Q: The target is a peptidoglycan binding-like domain-containing protein from Pseudomonas: MQQPYYTTPYLLSDALASRQGVALVVCVQKALAEREYYTGEIDGIVGQETETALFLFQMDLELNITGSINSATLEKLNIDTPEWFSQ

The starting binder is a nanobody, numbered sequentially along its chain: EVQLVESGGGVVQPGGSLRLSCAASGFTVGTHTMYWYRQAAGIERELIASILTDGTTLYVKSVKGRFTISRDNSENTMYLQMNSLRAEDTGLYYCATRPNRYHVFDPDYHWGQGTLVTVSS

Predicted complex (target, then binder):
Amino acid sequence: MQQPYYTTPYLLSDALASRQGVALVVCVQKALAEREYYTGEIDGIVGQETETALFLFQMDLELNITGSINSATLEKLNIDTPEWFSQ
Amino acid sequence: EVQLVESGGGVVQPGGSLRLSCAASGFTVGTHTMYWYRQAAGIERELIASILTDGTTLYVKSVKGRFTISRDNSENTMYLQMNSLRAEDTGLYYCATRPNRYHVFDPDYHWGQGTLVTVSS
């Protein structure tokens, strides 16, 4: 079974998911920056600086430490989990 | 094809040391963040250490100061030096990697098969 980033149909859905994904990552990056975990560019892309900020935030909040965006982390950042996001 | 093969696990007494290796193929170790995870019986796999492309290392609190992650790009291999081992360190140890840059979704991980570490007297 394939493990896509999320269950999307063909190209058009991928383009829409990319825009929604960028917007969510921007929100996460801003929330992490507000809490002084993130100092990198607010660019809507999960890179190493964003992963490091997530790692440290998750460790401090005693969440499951993944370095990744997930629904438990979004909740602690006070970001509403979008319907299209299933992690 | 990306492949990761762990080795170096074994049985050791409390307070002992082990060095785990993660041999990589299909990519260059230094170009990706590399991870060590461990899994105790009946528990979900947990991240314990990371080494970033610039050499920055991150550790969870339970291993910080006892474990050291490193890599040797010429051997395309990552290592985990485990010192002052405790019974609670017993578990299956996995190396892993994933894309360095992605939008929002959980990226596909590449996992090794795991190497067993048993700390018992």

A: All structures and changes in binding here are computed, not measured.

Q: The first step changes binder asparagine 100 to arginine, in CDR3. Asn100 only grazes target Val46, Gly47 and Gln48. Is predicted binding up, down or flat?

A: Down, sharply. No reliable pose emerges, perhaps because arginine is too long to fit there.

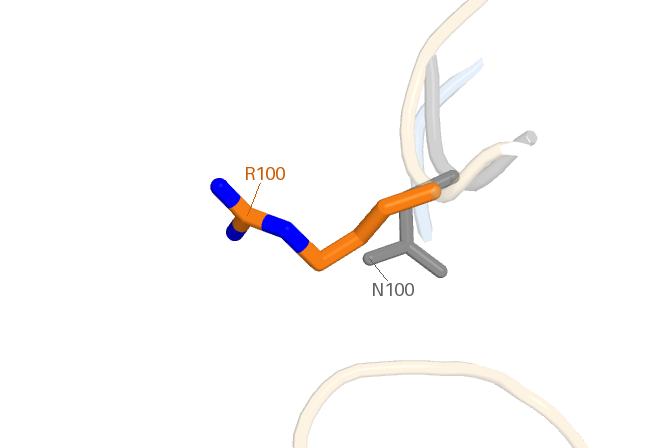
Binder asparagine 100 to arginine, old side chain gray and new orange; target residues, blue elsewhere, are too distant to draw. The close-ups each come from a single predicted structure, whose polar contacts are dashed; the text follows the consensus of the predictions, so the two can differ.

Q: In CDR2, binder Leu52 rests against target Gln48. How does leucine 52 to threonine rate?

A: Harmful to binding, the prediction says. Threonine only brushes target Gln48 and Thr52, so leucine's longer reach probably matters.

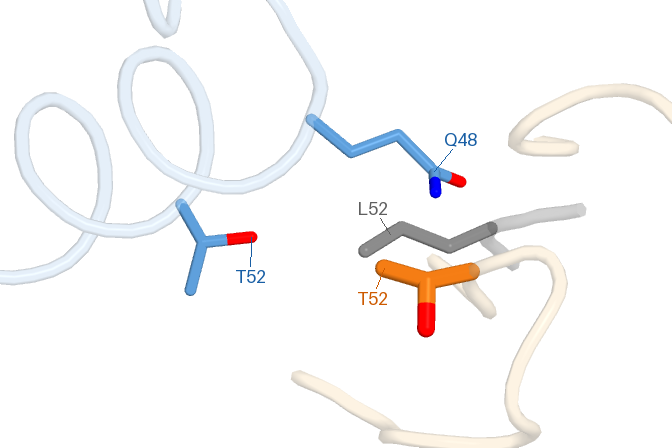
Binder leucine 52 to threonine, with target Gln48 and Thr52.

Q: Binder Arg101, in CDR3, lies against target Ile45. What's the likely effect of arginine 101 to tyrosine?

A: No real change in predicted binding, so arginine stays. Tyrosine covers target Ile45 and Gly47, suggesting that a ring can replace arginine's long stem and the charge is dispensable.

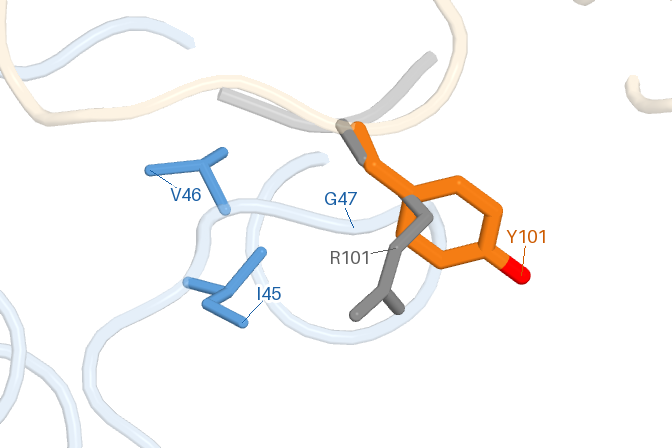
Binder arginine 101 to tyrosine, with target Ile45, Val46 and Gly47.

Q: Binder Arg98, in CDR3, forms a salt bridge with target Glu51 and a hydrogen bond to target Ser68. Is arginine 98 to lysine expected to increase affinity?

A: Yes, a large increase is expected, and this becomes the baseline. Lysine keeps the bridge without the Ser68 bond. Binder Phe105 gains contact with target Phe85 and Gln87, while binder Asp106 comes near the like-charged Glu51. The smaller charged tip may let the loop settle better.

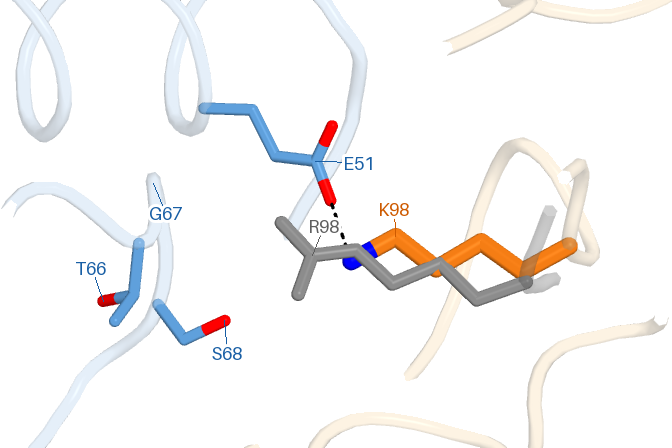
Binder arginine 98 to lysine, with target Glu51, Thr66, Gly67 and Ser68.

Q: Besides sitting near target Glu51, that CDR3 aspartate hydrogen-bonds to target Ser68. Does aspartate 106 to glutamine weaken binding?

A: Yes, greatly, in the prediction. Glutamine loses the bond and merely skims target Gln87, and binder Phe105 comes off target Phe85 and Gln87. Holding the loop in place seems to outweigh any charge repulsion.

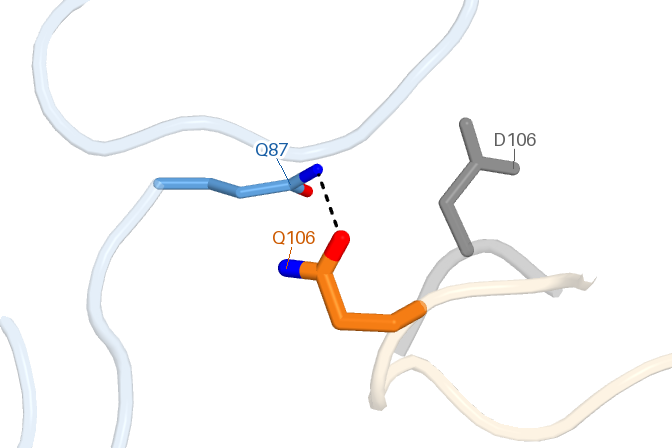
Binder aspartate 106 to glutamine, with target Gln87 and the old binder overlaid on the new pose.

Q: Binder Tyr102, in CDR3, lies against target Val46 and Glu51, bonding backbone to backbone with the first and hydrogen-bonding to the second. With tyrosine 102 to isoleucine, is binding up, down or flat?

A: Far down, as computed, with no dependable pose. Isoleucine lacks the ring and hydroxyl that probably anchor this loop.

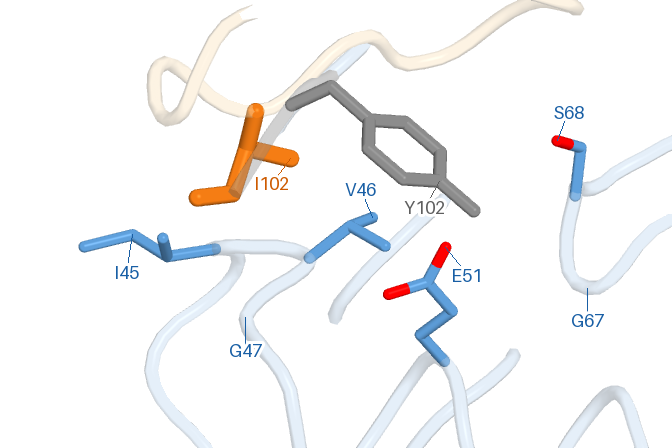
Binder tyrosine 102 to isoleucine, with target residues including Val46 and Glu51.

Q: Its binder neighbour His103 makes only glancing contact with target Val46. How does histidine 103 to serine rate?

A: Beneficial for predicted binding, so Ser103 joins Lys98 in the baseline. Serine lightly touches target Gly21, Val25 and Val46. Those contacts hardly explain the gain, though a smaller residue may ease the fit.

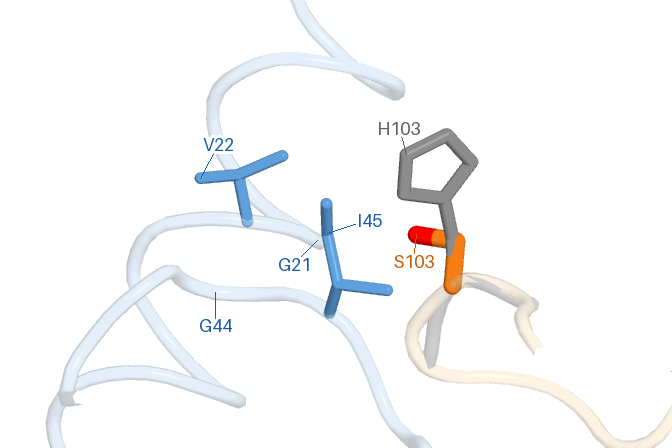
Binder histidine 103 to serine, with target Gly21, Val22, Gly44 and Ile45.

Q: Binder Thr53, in CDR2, sits against target Gln48 and hydrogen-bonds to it through backbone and side chain. What's the likely effect of threonine 53 to alanine?

A: A predicted loss in binding. Alanine scarcely reaches Gln48, and binder Thr33 loses its own bond to it. Threonine appears to support a small polar network.

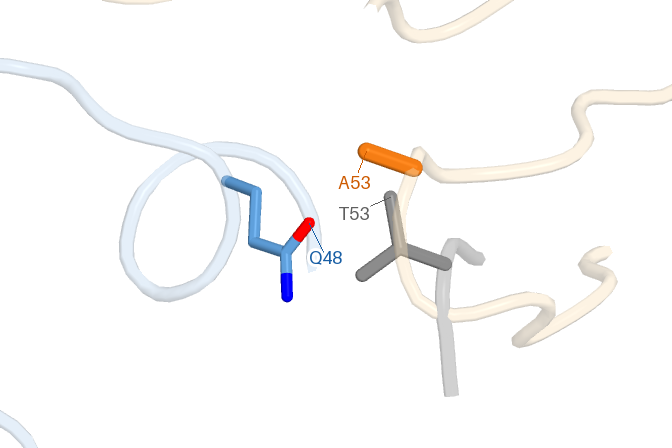
Binder threonine 53 to alanine, with target Gln48.

Q: Back at binder Arg101, which covers target Ile45, is arginine 101 to asparagine expected to increase affinity?

A: No; a large decrease is expected, and the pose is uncertain. Unlike arginine or tyrosine, asparagine may offer too little nonpolar surface for Ile45.

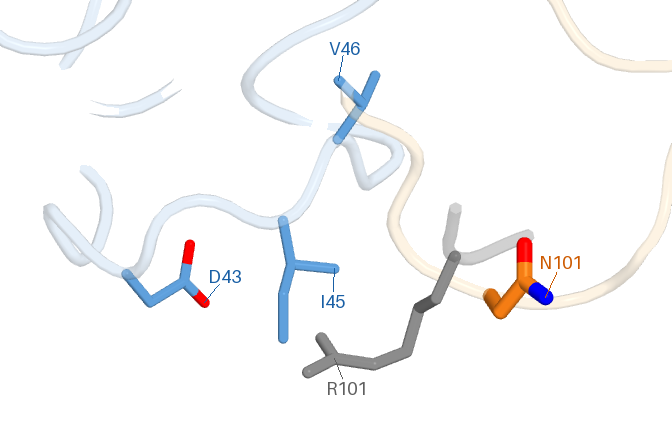
Binder arginine 101 to asparagine, overlaid on the earlier pose, with target Asp43, Ile45 and Val46.

Q: Binder Tyr59, in CDR2, just brushes target Phe55 and Met59. Does tyrosine 59 to isoleucine weaken binding?

A: No, modelled binding looks unaffected, and the baseline keeps tyrosine. Isoleucine makes the same faint contacts, suggesting a peripheral position.

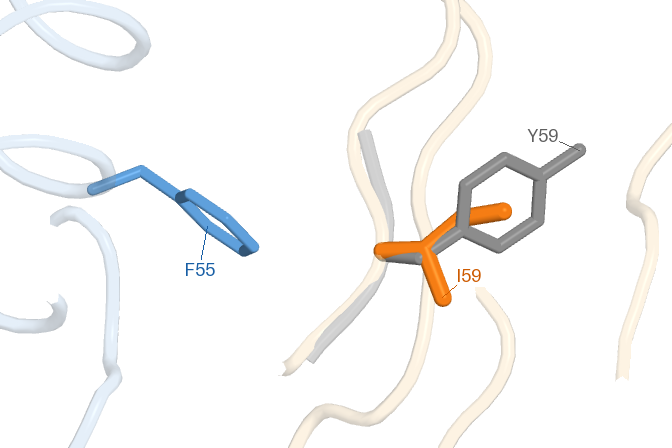
Binder tyrosine 59 to isoleucine, with target Phe55.

Q: Binder Asp106 bonds to target Ser68, near Glu51. Does aspartate 106 to isoleucine send binding up or down, or leave it flat?

A: Down, by prediction. Isoleucine leans on Ser68, but its side chain cannot hydrogen-bond. As with glutamine, the missing bond is a plausible cause.

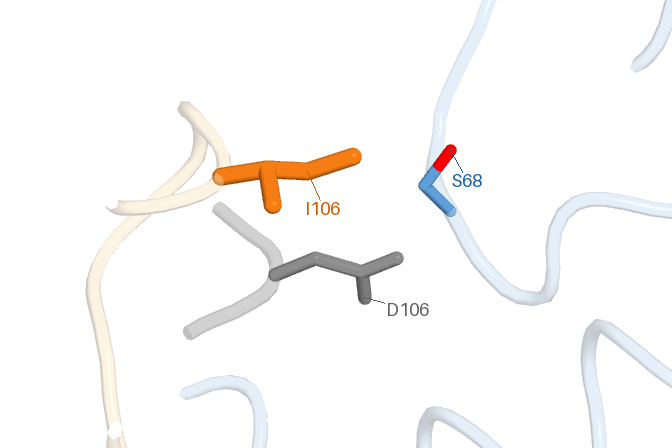
Binder aspartate 106 to isoleucine, with target Ser68.

Q: Binder Lys98 holds the salt bridge to target Glu51. How does lysine 98 to histidine rate?

A: Very harmful to expected affinity. The bridge becomes a hydrogen bond, and binder Phe105 loses target Phe85. Shorter and mostly uncharged, histidine is probably a poor partner for the glutamate.

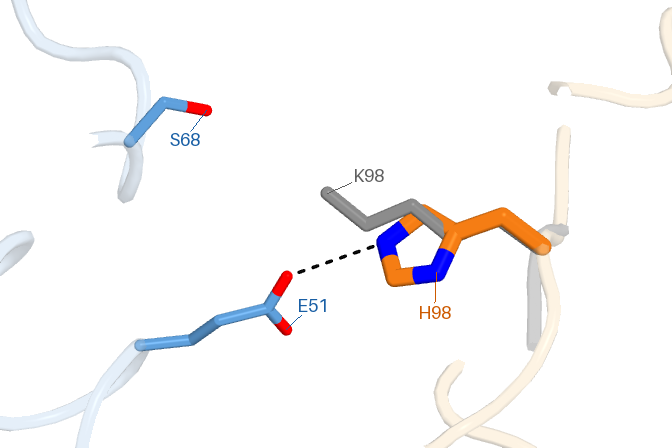
Binder lysine 98 to histidine, with target Glu51 and Ser68.

Q: What's the likely effect of binder asparagine 100 to serine, where asparagine skims target Val46, Gly47 and Gln48?

A: A large loss in computed binding. Serine keeps the same light contacts, so they don't explain it. Asparagine might help shape the loop itself.

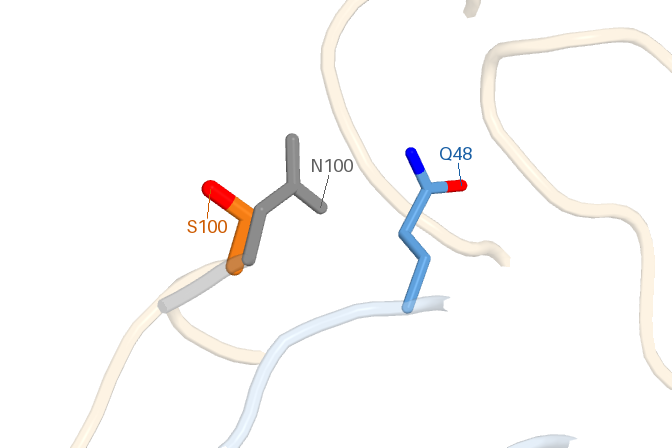
Binder asparagine 100 to serine, with target Gln48.

Q: Binder Tyr35, in CDR1, hydrogen-bonds to target Glu51. Is tyrosine 35 to arginine expected to increase affinity?

A: No; a steep decrease is expected. Arginine gains a salt bridge to Glu51 and a bond to target Thr66's backbone, but binder Leu52 leaves target Gln48. A second positive group at the glutamate may disturb the surrounding fit.

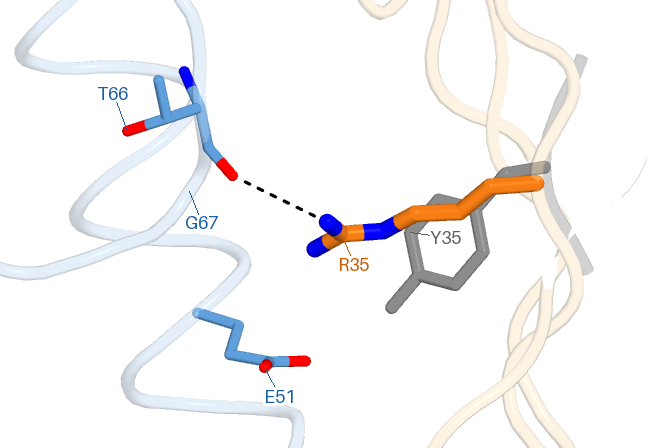
Binder tyrosine 35 to arginine, with target Glu51, Thr66 and Gly67.

Q: At the contact with target Ile45, does binder arginine 101 to aspartate weaken binding?

A: Yes, predicted binding falls heavily. Aspartate still meets Ile45 and binder Leu47 gains target Ile65, but binder Val104 loses target Val25. Like asparagine, aspartate may be too short and polar, and target Asp43 could repel it.

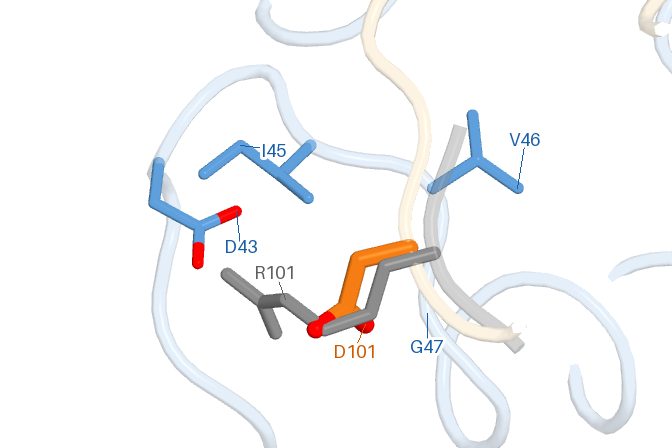
Binder arginine 101 to aspartate, with target Asp43, Ile45, Val46 and Gly47.

Q: Binder Phe105, in CDR3, nestles against target Trp84, Phe85 and Gln87. Up, down or flat for phenylalanine 105 to leucine?

A: Modelled binding is far down. The pose shifts: leucine meets target Leu24, Ile69, Trp84 and Phe85, while binder Val104 loses target Gly21, Leu24 and Val25. The aromatic ring probably keeps both binder residues seated.

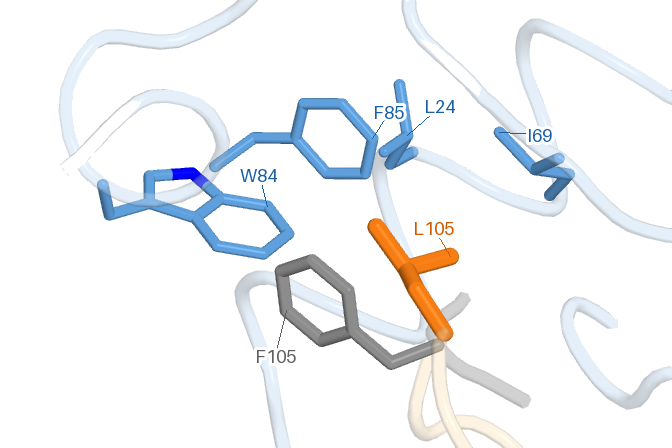
Binder phenylalanine 105 to leucine, with target Leu24, Ile69, Trp84 and Phe85 and the old binder overlaid on the new pose.

Q: How does binder asparagine 100 to leucine rate, given asparagine's faint contact with target Val46, Gly47 and Gln48?

A: Harmful to predicted binding, although leucine sits more fully against Gln48. With arginine and serine also losing, asparagine's particular shape and polarity seem to matter.

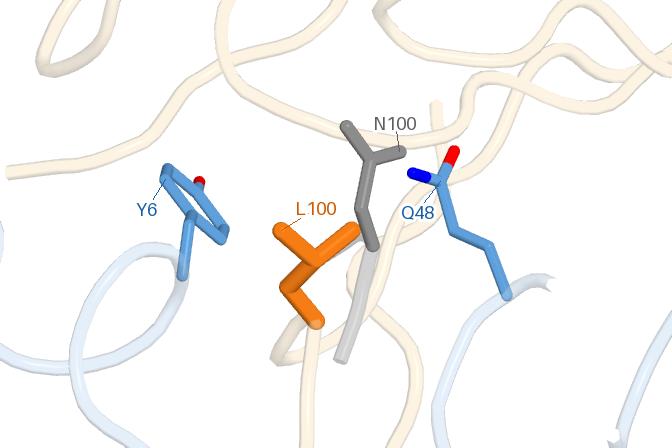
Binder asparagine 100 to leucine, with target Tyr6 and Gln48.

Q: Binder Val104, in CDR3, tucks among target Gly21, Leu24, Val25, Trp84 and Phe85. What's the likely effect of valine 104 to phenylalanine?

A: A large predicted loss in binding. The ring trades target Val25 for Ile69, binder Asp106 loses its bond to target Ser68, and binder Leu47 leaves target Thr66. The added bulk probably displaces the binder.

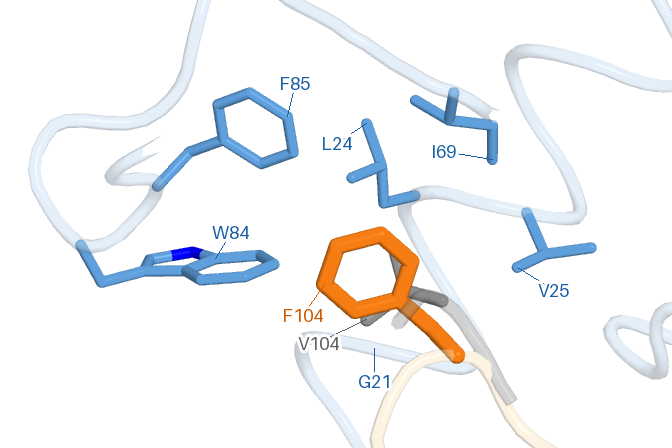
Binder valine 104 to phenylalanine, with target Gly21, Leu24, Val25, Ile69, Trp84 and Phe85.

Q: Which design is best overall?

A: The one with two substitutions, arginine 98 to lysine and histidine 103 to serine. It is predicted to bind far better than the start, with a confidently modelled interface: EVQLVESGGGVVQPGGSLRLSCAASGFTVGTHTMYWYRQAAGIERELIASILTDGTTLYVKSVKGRFTISRDNSENTMYLQMNSLRAEDTGLYYCATKPNRYSVFDPDYHWGQGTLVTVSS

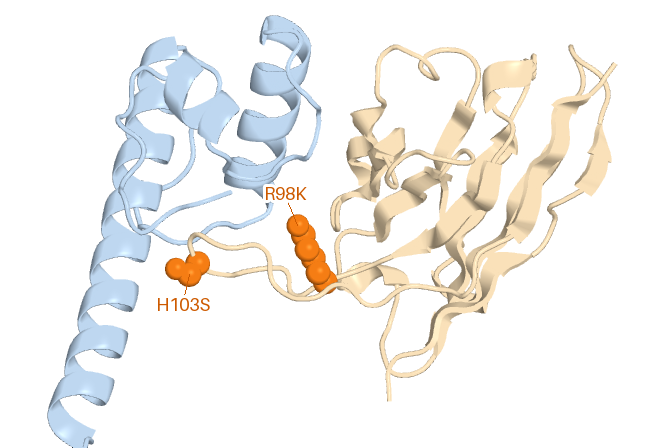
The final complex, target pale blue and binder pale orange, with binder Lys98 and Ser103 as orange spheres.

Q: What does this target want from a binder?

A: The predictions favor surrounding target Glu51 with binder Lys98, Tyr35 and Tyr102, and holding target Gln48 with a leucine at binder position 52 and a hydrogen-bonding threonine at 53. The hydrophobic patch around target Trp84 and Phe85 suits the binder's compact Val104 and aromatic Phe105. Elsewhere in CDR3, they favor asparagine at 100, a large side chain at 101 to cover target Ile45, a small serine at 103, and aspartate at 106 for target Ser68.

They argue against short polar residues at binder position 101, extra bulk at 104, losing the charge at 98 and adding an arginine at 35. A new contact is worth little if the rest of the interface gives way to make it.